Changing a minibinder against the endoribonuclease YoeB

The target is the endoribonuclease YoeB from Weissella.

Target sequence: MYTIKLGTTLAKKSLKQLQKAGFSEKLNNVLDDIKEEPMADAEKLKVFAGRKSRVFSRRLNVQHRVVYQVFPADHMIEVLSVWGHYVGA

Starting binder: MTEEELREFARRSAREIFEGNVVRHPELTPEFDNVDELAEYAYYYALLRFTDEFRPDEDAILSREDLDIVKRGIREVGEELFERYLEFRARQ

Modelled complex:
Amino acid sequence: MYTIKLGTTLAKKSLKQLQKAGFSEKLNNVLDDIKEEPMADAEKLKVFAGRKSRVFSRRLNVQHRVVYQVFPADHMIEVLSVWGHYVGA
Amino acid sequence: MTEEELREFARRSAREIFEGNVVRHPELTPEFDNVDELAEYAYYYALLRFTDEFRPDEDAILSREDLDIVKRGIREVGEELFERYLEFRARQ
């Protein structure tokens, strides 16, 4: 239902690197879930509120998140980042 | 949070992201062609860390001015980190 777009070079490079690292199946499953219900089981990232947009994250695994913005009027989702936090935690 | 505290958080976050992701897990990190790409990578990651570090609730909000301060703080170390990145990449 929703269309996913990779509008930035960073997002495209991040997806390619994650696919090369062997996370293609998990990534595709999460992206499919996002397309069907973009706001269900997602954490809204209010730190981006100044952009007047809906920005969410979903976990890919314990260390990775997909960060994306939802545009309901256009039925479009823009992936902003795919990598998570690896340091110390 | 004061402007200086945000700049220090931003600088610390950029260095931590570089060491923890770029150096320790290059196979999970995109390749950067310039400092702007590295800074953008660090910026989104820093905002995620801000939410996690200040876990007060899901309402941790930075103003537009605060977001600009974070961007500037990252750029203060960005050229240094990109030079280190090029040296690291050359050894691969």
């Amino acid at each position: 239902m929703y269309t996913i777009k990779l509008g930035t070079t960073l997002a495209k490079k991040s997806l390619k690197q994650l696919q090369k690292a062997g996370f293609s199946e998990k990534l595709n499953n999460v992206l499919d879930d996002i397309k069907e219900e973009p706001m269900a089981d997602a954490e809204k990232l209010k730190v981006f509120a100044g952009r007047k947009s809906r920005v969410f994250s979903r976990r890919l695994n314990v260390q990775h998140r997909v960060v994306y913005q939802v545009f309901p009027a256009d039925h479009m989702i823009e992936v902003l980042s795919v990598w998570g936090h690896y340091v110390g935690a | 949070m004061t402007e200086e505290e945000l700049r220090e958080f931003a600088r610390r976050s950029a260095r931590e992201i570089f060491e923890g992701n770029v150096v320790r897990h290059p196979e999970l990190t995109p390749e950067f062609d310039n400092v702007d790409e590295l800074a953008e990578y660090a910026y989104y990651y820093a905002l995620l860390r801000f939410t996690d570090e200040f876990r007060p609730d899901e309402d941790a909000i930075l103003s537009r001015e605060d977001l600009d301060i974070v961007k500037r703080g990252i750029r203060e170390v960005g050229e240094e980190l990109f030079e280190r990145y090029l040296e690291f990449r050359a050894r691969q």

All structures and binding outcomes here are computer predictions, not measurements.

The first variant is D33E+R49L+I61L. In the binder's loops, D33 forms a salt bridge with target K13 and I61 rests against target K46; R49, in helix 2, has no steady partner. Once these changes are introduced, the predicted interaction weakens, and the starting design remains the baseline. The variant cannot be placed reliably on the target, so its contacts offer no explanation.

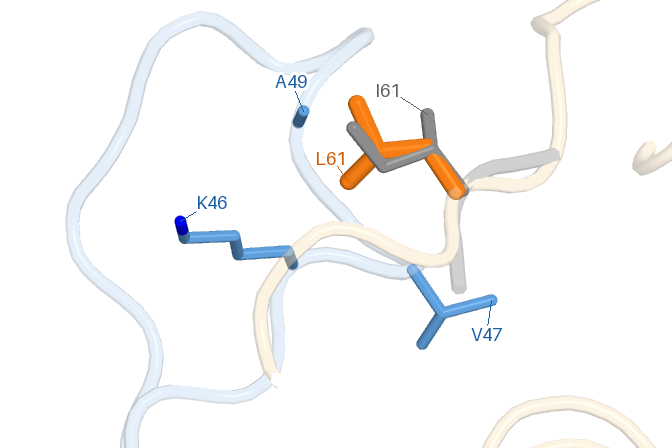
I61L, overlaid on the baseline pose, with the old side chain gray, the new one orange and target K46, V47 and A49 blue. Dashes in these pictures mark polar contacts in a single prediction; the text goes by what most predictions agree on, which may be fewer bonds.

In P30Q+Y41L+A60I, loop residue P30 starts among target L10, K13, S14 and W83, Y41 in helix 2 touches target L10 and W83, and loop residue A60 pairs its backbone with target V47. This variant looks like a worse binder than the baseline in the prediction. No dependable pose emerges, though losing a rigid proline or a broad aromatic ring could loosen the fit.

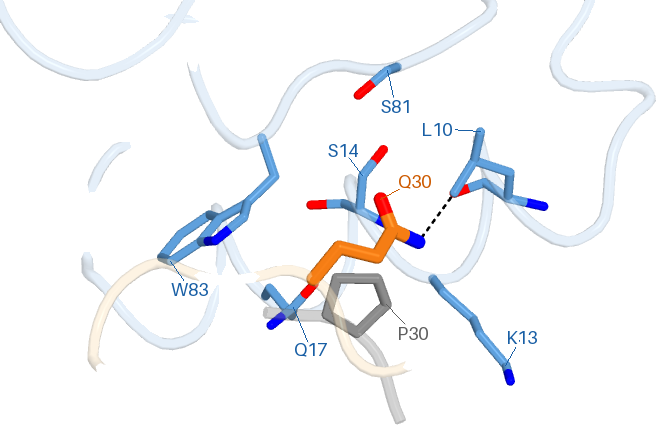
P30Q beside target L10, K13, S14 and W83.

G20E+Y44L+L47I alters helix 1, where G20 grazes target V87, and helix 2, where Y44 covers target F48 and L80 and L47 meets target V47 and F48. The variant is expected to lose affinity. Its placement is uncertain; perhaps this nonpolar patch needs a particular shape as well as hydrophobicity.

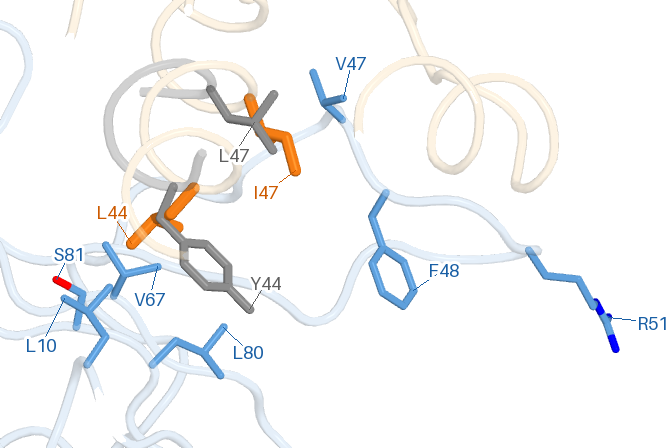
Y44L and L47I near target V47, F48 and L80.

Next is L28Q+E40L+L48E. Loop residue L28 touches target F23; in helix 2, E40 touches target L10, and L48 only brushes target L45, R65, V67 and W83. Under these changes, the modelled interface becomes neither clearly stronger nor weaker, and the baseline stays. Q28 hydrogen-bonds to target Q63, and L40 lies against target T8 and L10. E48 bridges to target R65 and hydrogen-bonds to target S57 and H85, but approaches the target's negative E43. Repulsion and the cost of burying polar groups may offset the new bonds.

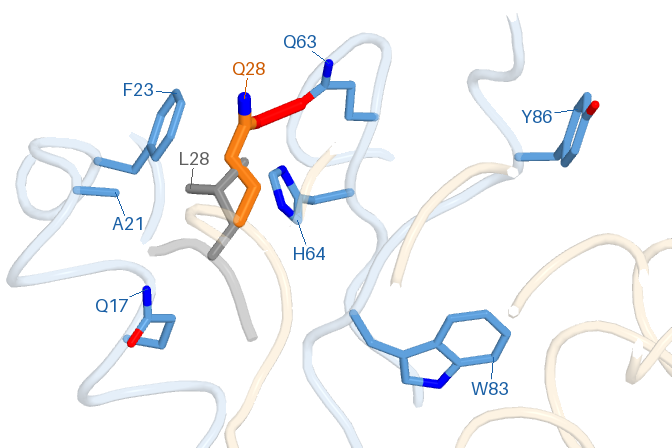
L28Q among target F23, Q63 and H64.

P26I+E31Q+L62Q changes loop residues: P26 skims target Q17, E31 makes a backbone hydrogen bond to target K13, and L62 leans on target V47. With these introduced, the computed interaction weakens. Without a trustworthy pose, lost loop rigidity or lost nonpolar contact is only a guess at the cause.

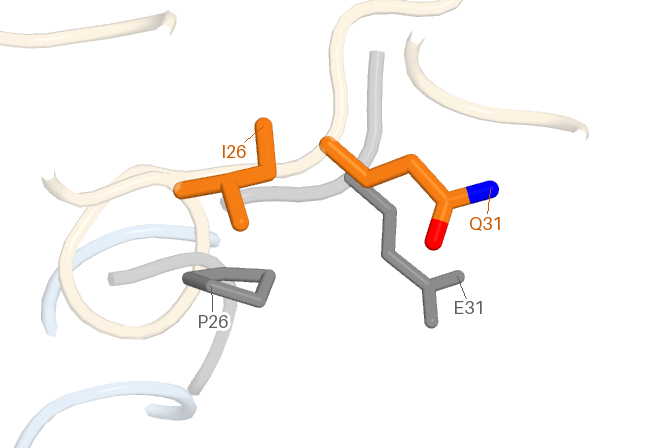
E31Q and P26I, with no target residue near enough to draw.

In N21G+H25F+L28Y, N21 of helix 1 lightly touches target G84, Y86 and V87; in the following loop, H25 has no steady contact and L28 meets target F23. The variant is predicted to be a worse binder than the baseline. Its pose is unresolved, although glycine might destabilize the helix.

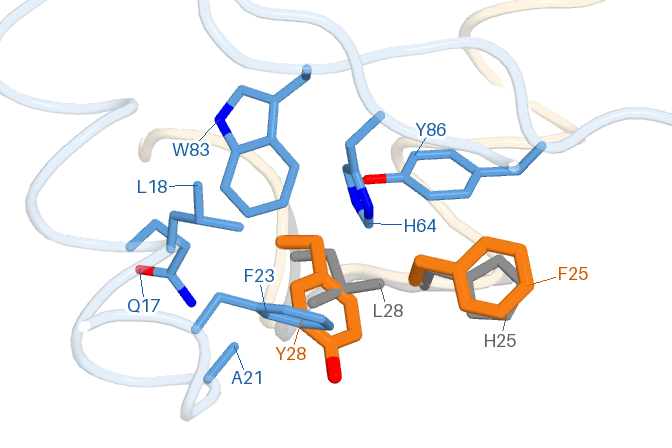
L28Y and H25F, overlaid on the baseline pose, near target F23, H64 and Y86.

Y41R+L48I+I61E revisits helix 2, where Y41 touches target L10 and W83 and L48 makes only glancing contact, and the loop where I61 meets target K46. The variant is predicted to gain a great deal of affinity and becomes the baseline. The pose shifts: R41 lies against target W83, I48 settles against target L45, S57, R65 and W83, and E61 touches target K46 and V47. Binder E40 also gains a hydrogen bond to target T8. Isoleucine's branching may fit better, and glutamate may suit the nearby lysine, but no change can be credited alone.

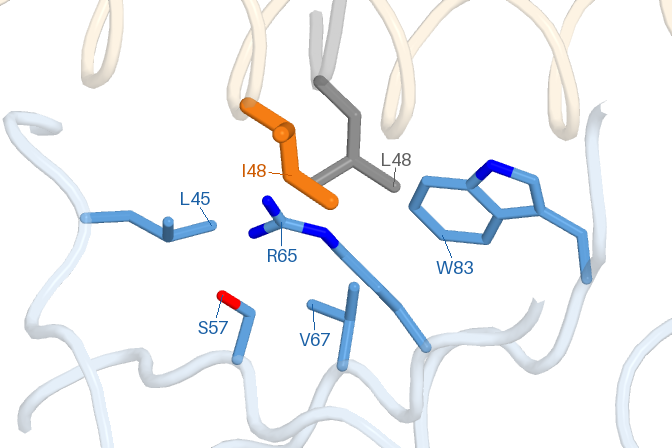
L48I among target L45, S57, R65, V67 and W83.

Y44R+L62F+L67Y acts on this baseline. Y44 now rests on target L80 and S81, L62 pairs its backbone with target K46 and F48, and both L62 and helix 3 residue L67 touch target V47. Under these changes, the predicted interface becomes far weaker. No reliable pose remains; charge beside target L80 or crowding around target V47 might be responsible.

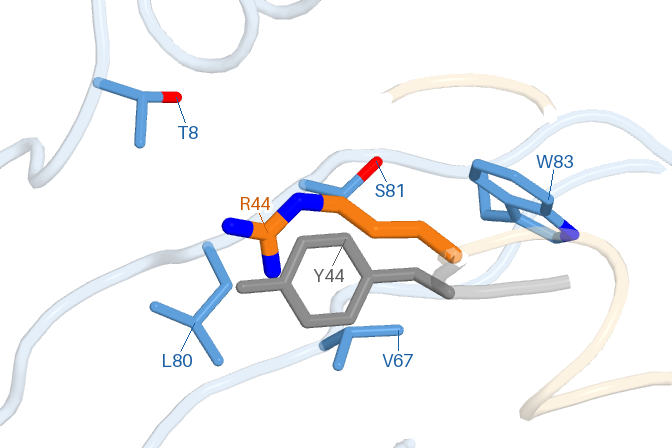
Y44R near target V67, L80 and S81.

In F32D+Y45W+D57E, loop residue F32 touches target L10, Y45 of helix 2 lies against target W83 and H85, and loop residue D57 makes a backbone hydrogen bond to target K46. Once these are introduced, the modelled interaction weakens sharply. In a shifted pose, D32 bridges to target K13, W45 keeps the same partners, and E57 has no steady contact. The salt bridge apparently cannot repay the lost packing and hydrogen bonds.

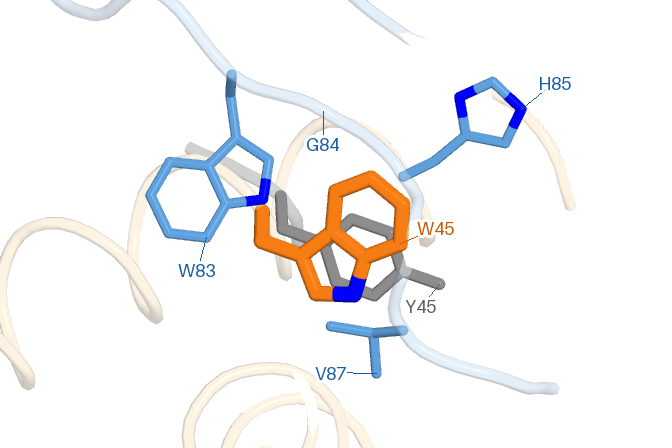
Y45W beside target W83, G84 and H85.

E31R+E40P+R64Q replaces E31, backbone-bonded to target K13; E40, which touches target T8 and L10; and helix 3 residue R64, which rests on target F48. The prediction makes this a far worse binder than the baseline. R31 keeps the backbone bond, but P40 only grazes target L10, Q64 disengages, and binder D33 loses its salt bridge. Proline cannot supply the hydrogen bond to target T8 and may distort helix 2.

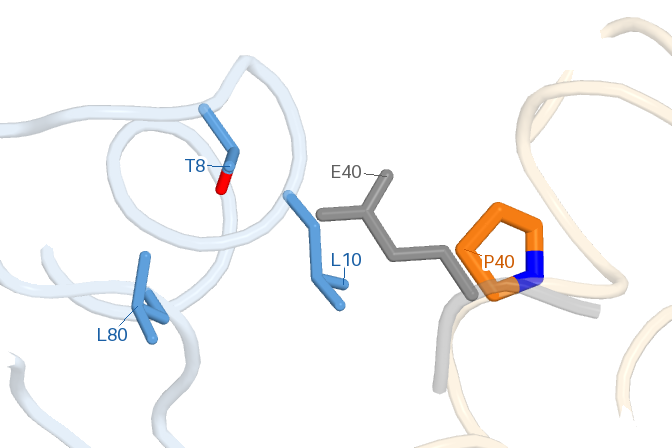
E40P near target T8, L10 and L80.

T29V+R41Y+E61I changes loop residue T29, backbone-bonded to target Q17, and reverts R41, on target W83, and E61, on target K46 and V47. The variant is expected to lose much affinity. It cannot be confidently positioned despite retaining I48, suggesting that R41, E61 or both matter, though T29V clouds the comparison.

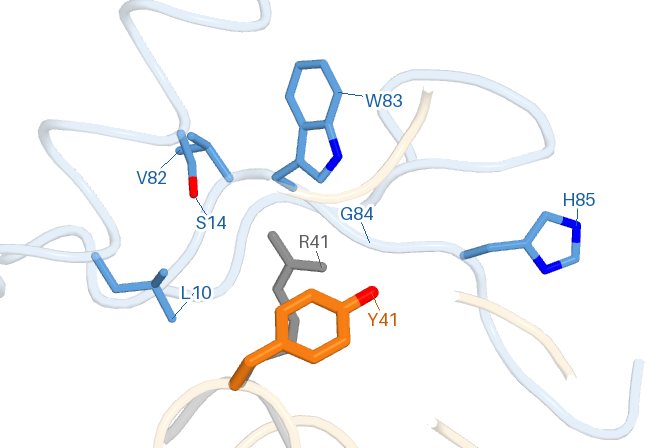
R41Y beside target L10, S14, V82 and W83.

Y44S+I48Q+E61M replaces Y44 on target L80 and S81, I48 between target L45 and W83, and E61 beside target K46. Under these changes, the computed interface becomes much weaker. The binder adopts a different pose, with S44 hydrogen-bonded to target Y86, Q48 against target V55 and Y86, and M61 against target F48 and K52. Reduced nonpolar bulk on helix 2 may unseat it.

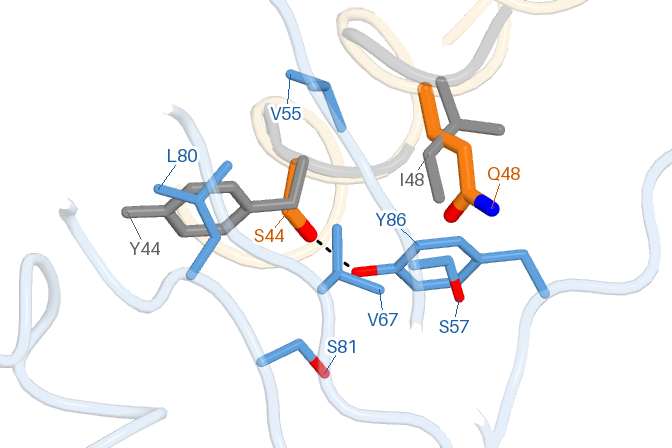
I48Q and Y44S near target V55, L80 and Y86, with the old binder overlaid on the new pose.

In E31Q+F54L+E61R, E31 is backbone-bonded to target K13, F54 of helix 2 both touches and backbone-bonds to target K46, and E61 meets target K46 and V47. With these introduced, the predicted interaction weakens. Q31 keeps its bond, while L54 and R61 only lean on target K46. Binder R55 also loses its salt bridge to target E43. A positive charge beside the target's lysine plausibly unsettles this loop.

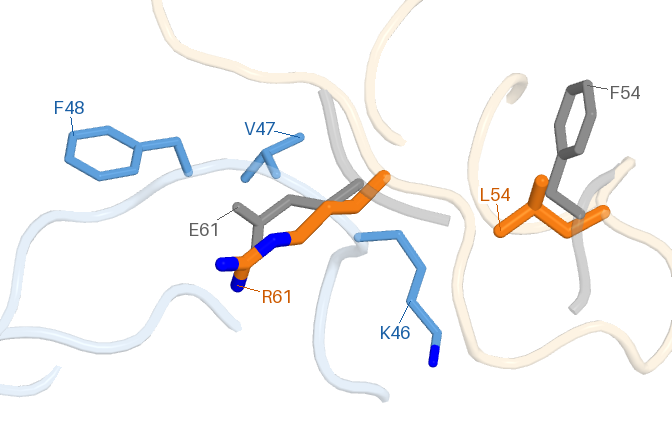
E61R and F54L around target K46, V47 and F48.

L28F+E58P+E83R involves loop residues L28, now on target H64, and E58, which skims target K46, plus helix 3 residue E83, which has no steady contact. This variant looks like a better binder in the prediction and becomes the baseline. F28 reaches target A21 and F23 as well as H64, while P58 and R83 add no contacts. The larger ring filling a nonpolar patch is the likeliest reason, though it is not tested alone.

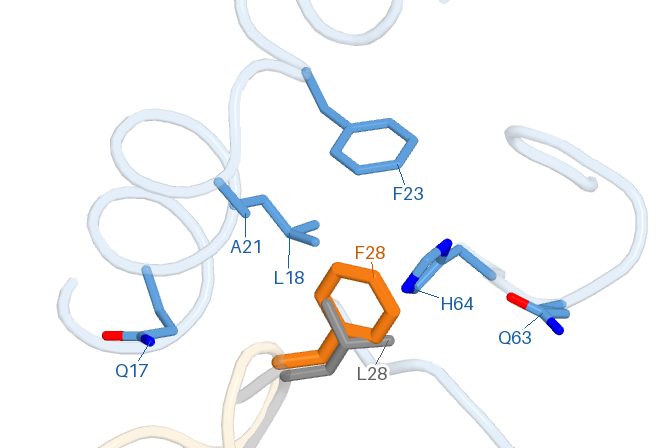
L28F among target A21, F23 and H64.

F28Q+F50M+D57K replaces that ring, along with helix 2 residue F50, which touches target K46, and D57, backbone-bonded to the same lysine. The variant is predicted to suffer a large loss of affinity. The pose shifts, Q28 moves to target V87, and M50 and K57 have no steady partners. Losing contacts in separate parts of the interface at once probably explains the drop.

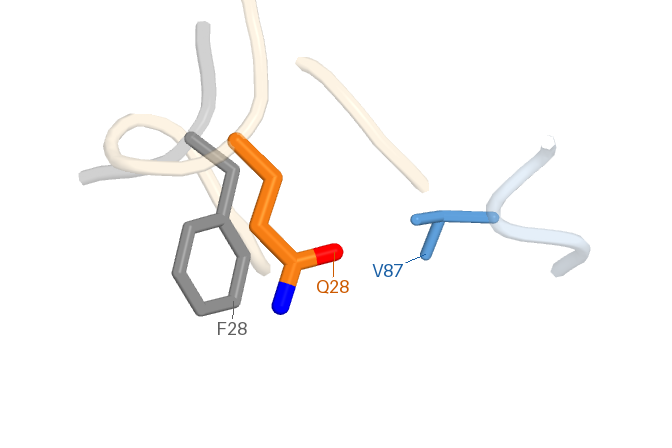
F28Q near target V87, with the old binder overlaid on the new pose.

In D52T+R55E+R64A, D52 of helix 2 bridges to target R65 while sitting near the like-charged target E43, loop residue R55 bridges to that E43, and R64 rests on target F48. Under these changes, the modelled interface becomes weaker. A64 still touches target F48, but neither T52 nor E55 keeps its salt bridge, which points to lost charge pairing.

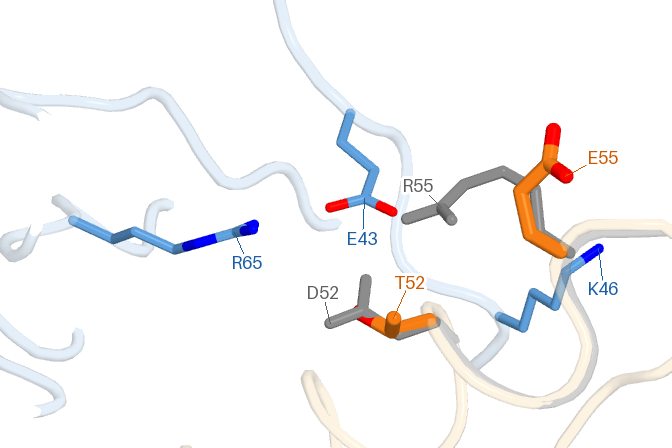
D52T and R55E near target E43, K46 and R65.

The best design carries Y41R+L48I+I61E and L28F+E58P+E83R. It is predicted to bind far better than the start, with a confidently modelled interface.

Final binder: MTEEELREFARRSAREIFEGNVVRHPEFTPEFDNVDELAERAYYYALIRFTDEFRPDPDAELSREDLDIVKRGIREVGEELFRRYLEFRARQ

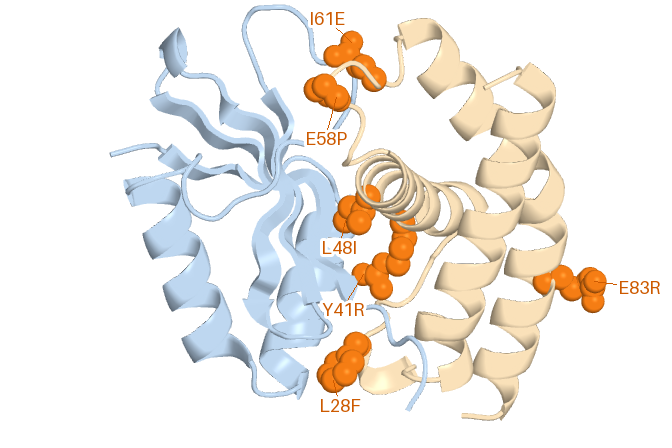
The final complex, with the target pale blue, the binder pale orange and side chains that differ from the start as orange spheres.

The predictions favor a binder whose helix 2 carries the interface: Y44 on target L80, R41 and Y45 on target W83, and I48 against target L45, R65, V67 and W83. In the final model, R41 also hydrogen-bonds to target S14 and the V82 backbone, and E40 to target T8. In the loops, they favor phenylalanine at binder position 28 near target F23, P30 and F32 on target L10, and E61 and L62 along target K46 and V47. Complementary charges surround this core, with binder D33 and E37 facing target K13, D52 facing target R65, and R55 facing target E43.

Because changes always come in groups, these preferences are inferences. The predictions disfavor variants that replace binder Y44 or L62, put proline at 40, place positive charge near target K46, or break the salt bridges at 52 and 55. Polar replacements at binder positions 28 and 48 appear only in variants predicted to break even or lose.